Engineer: The target is a bacterial universal stress protein: MQEEGFKKILFPTDFSVASDYALSYAVSMVKRFRAKLFLLHVIDSTYDVSGFYIPHISTEKLQQEMEDSAEDMLKKMSGKIPRSITARESAVKTGIPHKAIIKFAKDKGIDMIIMGTHGKAGVDHFFFGSTTERVLKQADCPVLTIRPPKDMLVKRRA
The starting nanobody, numbered sequentially like the target, is: QVQLQESGGGLVQAGGSLRLSCAASGRTFDIRSMAWFRQTPGKEREFVAAIFWGYNFRLYADSVKGRLTISRGNAKNTVSLQMNVLKPDDTAVYYCAAKASSRGESYIYWGQGTQVTVSS

In silico complex, binder last:
């Protein structure tokens, strides 16, 4: 049996501390397999994408500004990745996070998804984030989940 | 439930500066954006500025661009509004608002307001 190679690795990020921690593992795997790295951020369409009512600003223009900001944040994250990893691509999508991640993976022929187990909501150490859980159940490729150390978890407010 | 408390209002002469602050308490993990609105008697509430937490994205009404700046405050879940080169037309009650999302639904919470008065 020939060893399966991973040539296209997807790293979805929500810019959380847990996701930042997971990025180093994605970089390591990209180096090990000499893969192309795909960075993805999904603007959650079920999340507060539209802001407050603002006269003279359309919902479409507000959405574009949010996409532009997300692209800047993803570009800054990409700047933290070693220059030796030259095969890389980034994208911002809007939609339901787990659905957008799975669709992107299919469209790009992704061989492996690497993501954190926790999202921005600061869920307890003992639970997967809802996006990660749904990706694990529905993805057509291997998924590597990275669990942050306990000391990185944000305490729940009373 | 999210509670909002404004502070920093008061009386200032035209050309002067004030800094408003708004602190959120309660179930603040769900807050996605915060904003300032203002209202003068007999007029509709007017948008001033907003900040979106996740993307550090800011919006301003055209009437205040270059004079007012919204930013995250020093304390967690706090926003501030730096108000420079104040004009008598800036006189209003300033309201803090927060937009929060829970289980796919969005809610807007309002503070009680703080009076800003700019004298000639």
């Amino acid at each position: 049996m020939q060893e399966e190679g991973f040539k296209k690795i997807l790293f979805p990020t929500d810019f959380s501390v847990a996701s930042d921690y997971a990025l180093s593992y994605a970089v390591s795997m990209v180096k090990r397999f000499r893969a192309k790295l795909f960075l993805l951020h999904v603007i959650d369409s079920t999340y507060d994408v539209s802001g407050f009512y603002i006269p003279h600003i359309s919902t479409e223009k507000l959405q574009q500004e949010m996409e532009d900001s997300a692209e800047d944040m993803l570009k800054k994250m990409s700047g933290k990745i070693p220059r030796s990893i030259t095969a890389r691509e980034s994208a911002v999508k809007t939609g339901i996070p787990h659905k957008a991640i799975i669709k992107f993976a299919k469209d790009k022929g992704i061989d492996m998804i690497i993501m954190g187990t926790h999202g921005k909501a600061g869920v307890d150490h003992f639970f997967f984030g809802s996006t990660t859980e749904r990706v694990l159940k529905q993805a057509d490729c291997p998924v590597l989940t990275i669990r942050p150390p306990k000391d990185m978890l944000v305490k729940r407010r009373a | 439930q999210v509670q909002l408390q404004e502070s920093g209002g008061g009386l200032v002469q035209a050309g002067g500066s004030l800094r408003l602050s708004c602190a959120a308490s309660g179930r603040t993990f769900d807050i996605r954006s915060m904003a300032w609105f203002r209202q003068t008697p007999g007029k509709e509430r007017e948008f001033v500025a907003a900040i979106f937490w996740g993307y550090n994205f800011r919006l301003y009404a055209d009437s205040v661009k270059g004079r007012l700046t919204i930013s995250r405050g020093n304390a967690k879940n706090t926003v501030s509004l730096q108000m420079n080169v104040l004009k008598p037309d800036d006189t209003a009650v300033y309201y803090c608002a927060a937009k929060a999302s829970s289980r796919g639904e969005s809610y807007i919470y309002w503070g009680q307001g703080t009076q800003v008065t700019v004298s000639s």

Analyst: All structures and binding outcomes here are computed predictions, with no experiment behind them.

Engineer: The first mutant has S33→I, F57→L, K99→A and S101→Y. On the target, S33 grazes F52, F57 meets L62 and E65, K99 touches F52 and forms a salt bridge with D48, and S101 skims Y47. I'm curious: is the target predicted to be held more firmly?

Analyst: Yes, more firmly, so this becomes the reference. I33 now rests on the target's V49 and F52, L57 on E65 and M66, A99 on F52, and Y101 on T46. Added hydrophobic contact may outweigh the lost salt bridge, though no replacement is isolated.

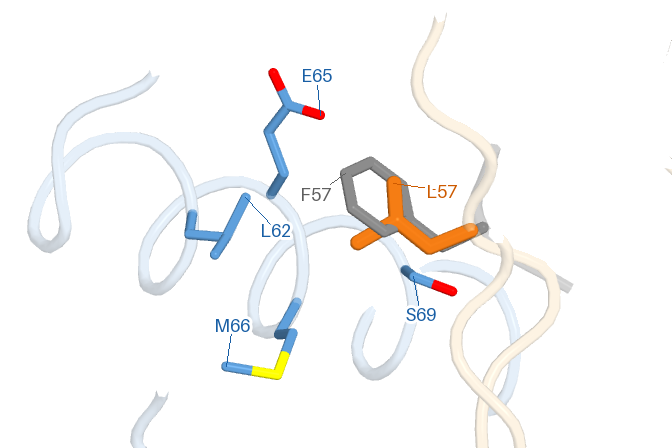
F57→L beside target L62, E65, M66 and S69, with the old side chain gray, the new one orange and target residues blue. The close-ups each come from a single predicted structure, whose polar contacts are dashed; a bond that most other predictions lack is treated as absent in the text.

Engineer: Next are Y55→F, L57→Q and L59→F in CDR2. Y55 hydrogen-bonds to target H41 and touches I43, Y47 and A70; L57 meets target E65 and M66, and L59 meets I57 and L62. Suppose I say predicted recognition suffers. True?

Analyst: True, and severely: no reliable binding arrangement emerges. Phenylalanine lacks tyrosine's hydrogen-bonding hydroxyl, and glutamine puts a polar group against the target's methionine. Either could contribute.

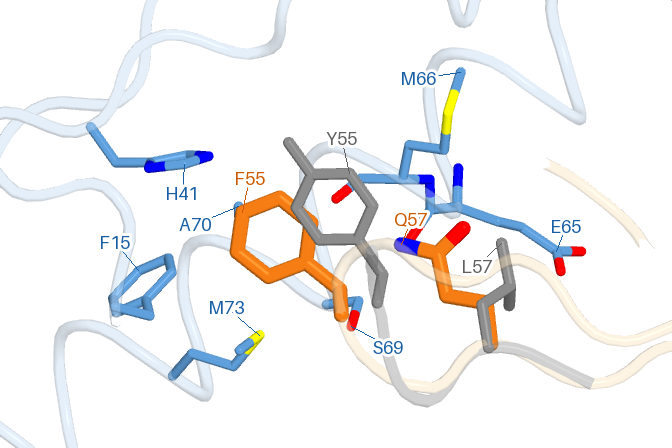
Y55→F and L57→Q, overlaid on the earlier pose near target H41, E65 and M66.

Engineer: What happens to binding with Y55→D, A99→L and Y101→L? These positions currently touch the target's H41 pocket, F52 and T46, respectively.

Analyst: It is predicted to fall sharply, and the binder finds no dependable placement. Burying a short, charged aspartate where a ring sat is probably costly, though the leucines may share the blame.

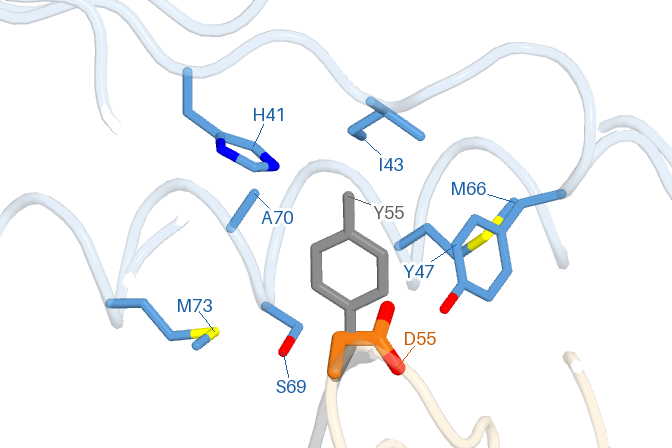
Y55→D, overlaid on the earlier pose near target H41, I43 and A70.

Engineer: Do F29→S and G54→Q reduce binding? F29 has no lasting contact, while G54 makes a backbone hydrogen bond to target Y47.

Analyst: No, predicted binding holds, and the reference stays. S29 remains uninvolved, and Q54 only brushes the target's D14, H41, Y47 and K120. A few neighboring contacts disappear at no evident cost.

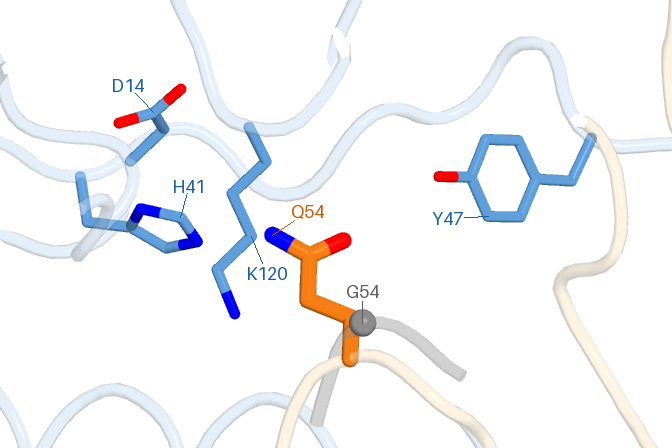
G54→Q beside target D14, H41, Y47 and K120.

Engineer: Consider R32→H, F52→W and G54→I. R32 hydrogen-bonds to target T46 and touches Y47. The binder's F52 lies against target V49, L62 and M66, and G54 bonds to Y47. Would you expect a firmer hold?

Analyst: No, it is modelled as about equally firm, so nothing is kept. H32 loses the hydrogen bond and W52 loses target M66, but I54 reaches target K120 and Y101 gains Y47. These changes may cancel out.

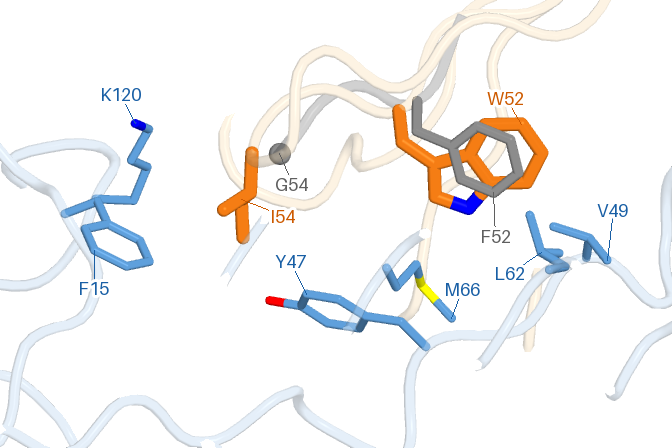
F52→W and G54→I near target V49, L62, M66 and K120.

Engineer: My claim is that R32→H, Y55→M and I108→L impair recognition. R32 bonds to target T46, Y55 fills the pocket at H41, and I108 touches target F52. True?

Analyst: True, recognition is predicted to suffer. The binder shifts, with M55 touching only target M66 and L108 meeting G51 and F52. Since H32 appeared in the previous, neutral mutant, losing the ring and hydroxyl at 55 is the likelier cause.

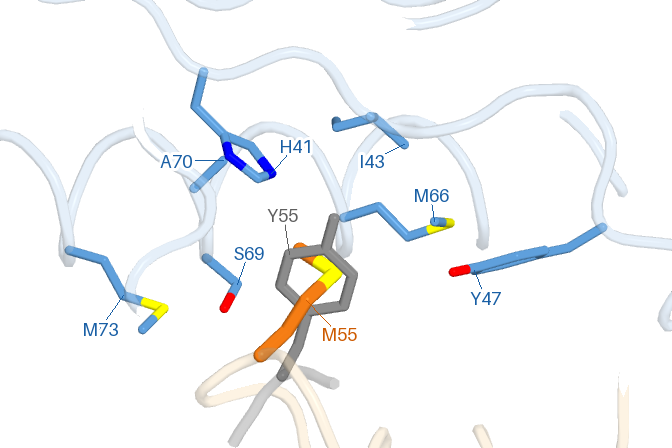
Y55→M near target H41, I43 and M66.

Engineer: How does binding respond to G54→Q with L57→F? G54 has its backbone bond to target Y47, and L57 lies on target E65 and M66.

Analyst: It likely stays put, and so does the reference. Q54 hydrogen-bonds to target Y47 and the D14 backbone, F57 keeps leucine's partners, and R32 gains a salt bridge to target D44. These extra bonds bring no clear benefit, perhaps because polar groups must shed water to form them.

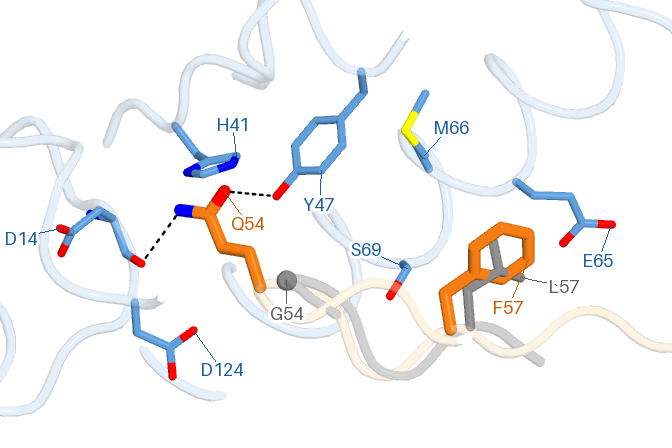
G54→Q and L57→F beside target D14, Y47, E65 and M66.

Engineer: Do F52→V and A99→Q weaken binding? The binder's F52 covers target V49, L62 and M66, while A99, in CDR3, touches the target's F52.

Analyst: No, they increase predicted binding, and both enter the reference. V52 touches target Y47 and M66. Q99 keeps target F52 and hydrogen-bonds to the D48 backbone, while R32 pairs with target D44. A smaller residue at 52 may let the surfaces settle together, with glutamine adding a polar anchor.

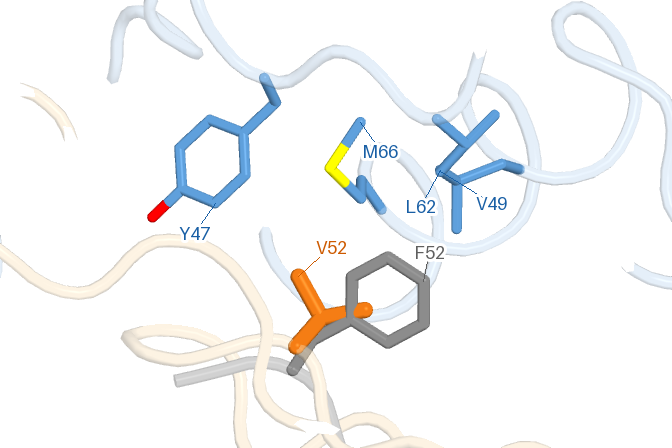
F52→V among target Y47, V49, L62 and M66.

Engineer: Now take F29→V, R32→H and Q99→R. F29 has no steady partner, R32 bonds to target D44 and T46, and Q99 bonds to the target's D48 backbone. I wonder whether the modelled grip is firmer.

Analyst: No, less firm, so the reference stands. V29 stays uninvolved, H32 merely rests against target T46 and Y47, and R99 keeps only target F52. Losing the polar bonds at both positions plausibly explains it.

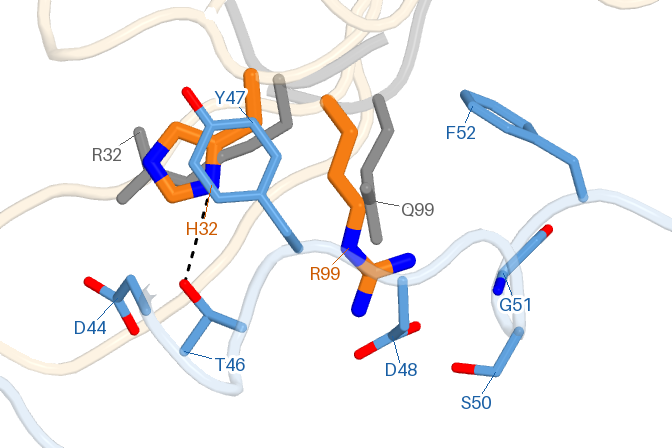
Q99→R and R32→H near target D44, T46, D48 and F52.

Engineer: D30 grazes target A121, G54 now only skims target Y47, M73 and K120, and R58 has no stable contact. Is it true that D30→G, G54→Q and R58→P would impair recognition?

Analyst: Not true; predicted recognition improves, making this the reference. Q54 hydrogen-bonds to target Y47 and the D14 backbone, G30 has no steady partner, and P58 brushes target E65. Q54 brought no gain in earlier mutants, so it may depend on its new surroundings, or the glycine and proline may favorably reshape the loops.

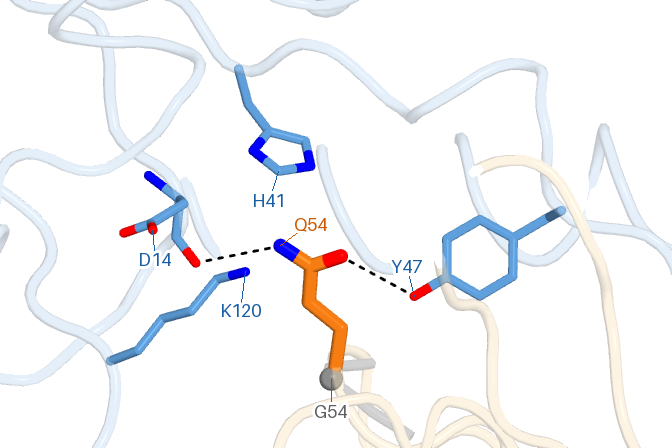
G54→Q near target D14, H41, Y47 and K120.

Engineer: What becomes of binding with A35→D, S102→V and S106→T? A35 touches target F52, and neither CDR3 serine has a lasting contact.

Analyst: It likely goes up, and all three are carried forward. The binder shifts: T106 and R32 meet target F52, I33 reaches I54, and framework F37 trades target F52 for Y53. D35 only grazes target Y53, and V102 has no steady partner. A better fit around this hydrophobic target loop may explain the gain.

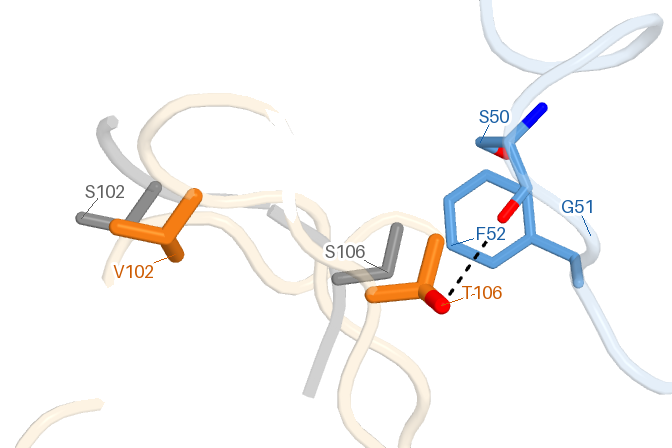
S106→T and S102→V with target S50, G51 and F52.

Engineer: Do R32→W, Q54→W, Y55→Q and L57→N reduce binding? On the target, R32 bonds to D44 and T46, Q54 to the D14 backbone, and Y55 to H41 amid F15, M66, S69, A70 and M73. L57 covers E65 and M66.

Analyst: Yes, predicted binding drops drastically, leaving no trustworthy pose. Bulky rings replace polar bonding groups while amides replace hydrophobic surfaces, so the chemistry is probably mismatched in several places.

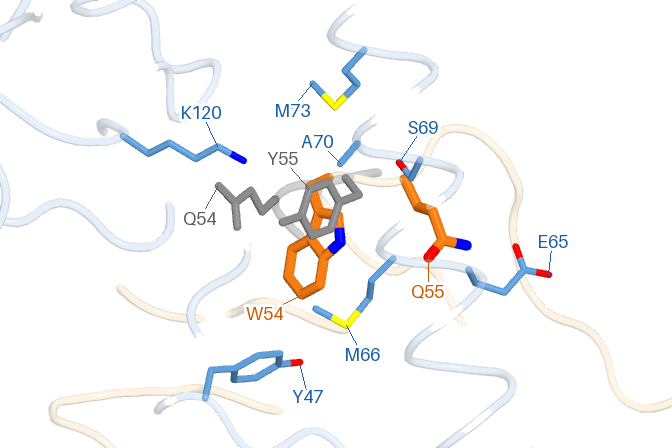
Y55→Q and Q54→W, overlaid on the earlier pose near target Y47, M66 and K120.

Engineer: I'd like your view on I31→R, R32→H, D35→L and L59→R. On the target, I31 touches V123, R32 bonds to D44 and T46, D35 skims Y53, and L59 meets I54. Is the predicted hold firmer?

Analyst: No, far less firm. The binder moves, bringing R31 to target D44 and Y47, L35 to I54 and R59 to I57, while H32 only grazes Y47. Charging two hydrophobic contacts while removing the salt bridge at 32 probably unseats it, and the reference is unchanged.

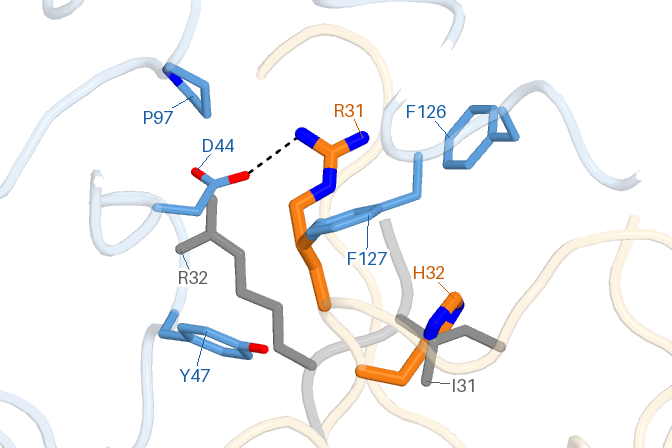
I31→R and R32→H near target D44 and Y47, with the old binder overlaid on the new pose.

Engineer: Say I claim that I33→R, V52→I, Q99→K and Y101→M impair recognition. On the target, I33 touches Y47, F52 and I54, V52 touches Y47, Q99 bonds to the Y53 backbone, and Y101 meets T46 and F52. True?

Analyst: True, predicted recognition declines, and none is kept. R33 bonds to the target's F52 backbone and I52 reaches M66. However, K99 loses the backbone bond, M101 loses target F52, and F37 leaves target Y53 and P55. A looser wrap around that loop is the likely cost.

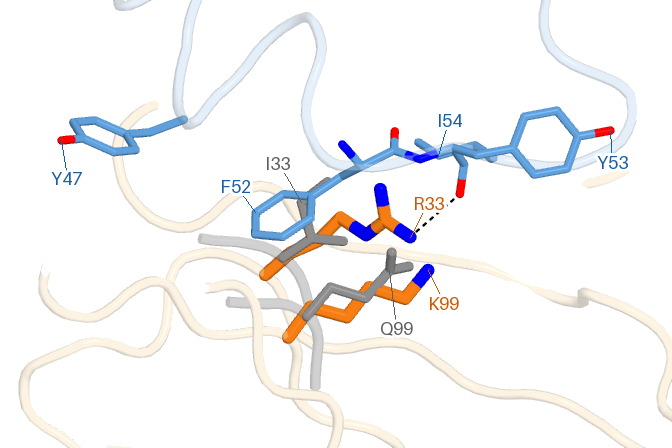
I33→R and Q99→K beside target Y47, F52, Y53 and I54.

Engineer: Where does binding go with L57→Y and Y101→A? L57 sits on target E65 and M66, and Y101 on target T46 and F52.

Analyst: It likely goes down. The binder shifts so that Y57 bonds to target H41, in the pocket Y55 fills in the reference. A101 keeps only target F52, and R32 loses its bonds to D44 and T46. The pocket seems to attract tyrosine, but this alignment sacrifices other anchors.

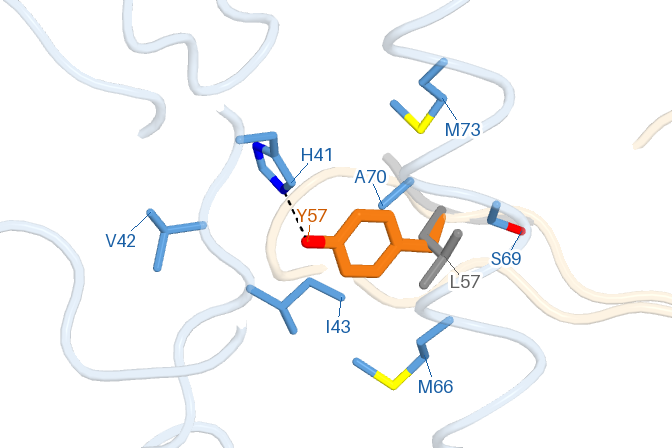
L57→Y near target H41, M66 and M73, with the old binder overlaid on the new pose.

Engineer: Do I31→T, R32→E, Y101→H and T106→S lower binding? On the target, I31 touches V123, R32 pairs with D44 and bonds to T46, Y101 meets T46 and F52, and T106 meets F52.

Analyst: Yes, predicted binding falls, so the reference remains. T31 loses its contact, H101 only brushes target D48 and F52, and S106 bonds to the target's G51 backbone. E32 loses arginine's polar bonds, and its negative charge is probably unwelcome near target D44.

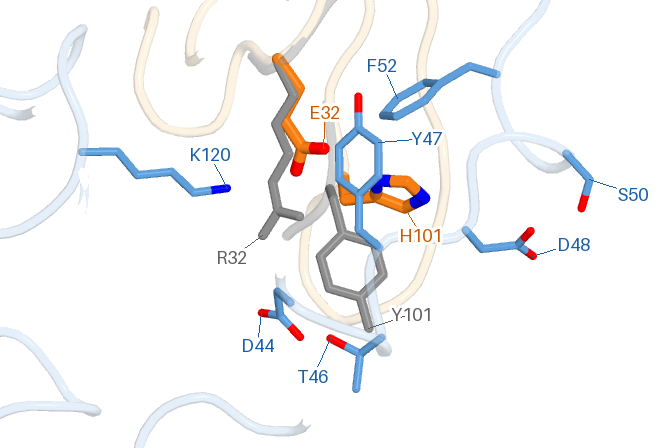
R32→E and Y101→H near target D44, T46, D48 and F52.

Engineer: I'm curious about L57→P and Y101→F, again replacing the residues against target E65 and M66 and against T46 and F52. Is the target held more firmly?

Analyst: No, the predicted hold is much weaker. P57 keeps its partners and adds target S69, while F101 loses T46. The R32 salt bridge and the Q54 bond to target D14 vanish. Proline may distort CDR2, or the tyrosine hydroxyl may matter; local contacts alone don't explain so large a drop.

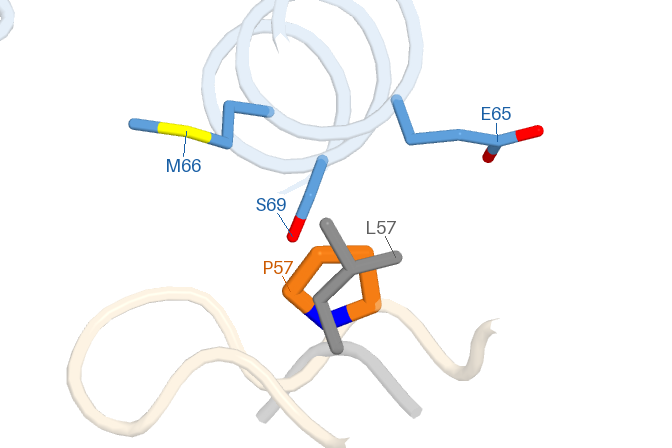
L57→P beside target E65, M66 and S69.

Engineer: D35 skims target Y53, Y55 fills the target's H41 pocket, and Y101 touches target T46 and F52. Would it be true to say D35→G, Y55→T and Y101→T impair recognition?

Analyst: True, predicted recognition suffers badly. The binder shifts, G35 grazes target F52, T55 touches only target H41, and T101 has no steady partner. R32 also loses its bonds to target D44 and T46. Threonine is probably too short to stand in for these tyrosines.

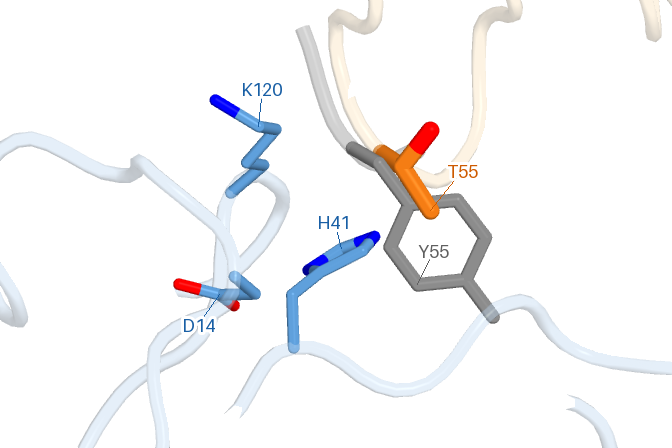
Y55→T near target D14, H41 and K120, with the old binder overlaid on the new pose.

Engineer: Which design comes out best overall?

Analyst: The reference that gained A35→D, S102→V and S106→T. It has a confidently modelled interface and is predicted to bind far better than the start: QVQLQESGGGLVQAGGSLRLSCAASGRTFGIRIMDWFRQTPGKEREFVAAIVWQYNLPLYADSVKGRLTISRGNAKNTVSLQMNVLKPDDTAVYYCAAQAYVRGETYIYWGQGTQVTVSS

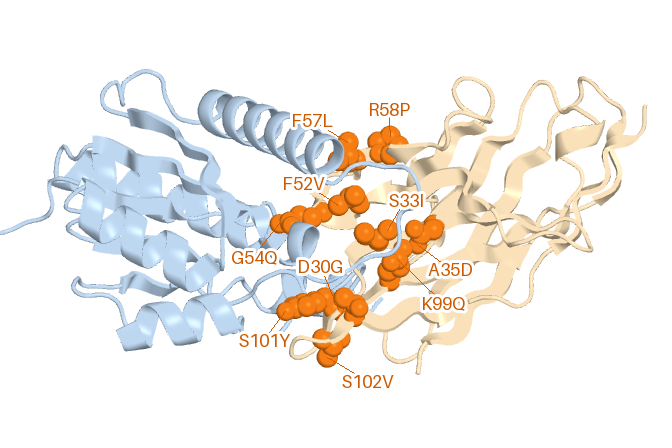
The final complex, with the target pale blue, the binder pale orange and side chains that differ from the start as orange spheres.

Engineer: What does this target want from a binder?

Analyst: The predictions favor tyrosine at binder position 55, bonding to target H41 with its ring among F15, M66, A70 and M73. Every mutant replacing it fares worse, although each carries other changes too. They also favor arginine at 32 for target D44 and T46, and glutamine at 54 and 99 for the target backbone, with the benefit at 54 less certain.

The target's loop from F52 to P55 suits hydrophobic surfaces, supplied by the binder's I33, F37, F47, L59, Y101 and T106. Elsewhere, the binder's I31 covers target V123, a compact V52 meets Y47, and L57 lies along the helix at E65 and M66.

The predictions discourage mutants that remove either tyrosine, put arginine at hydrophobic positions 31, 33 or 59, reverse the charge at 32, restore a positive charge at 99, or place proline or an amide at 57.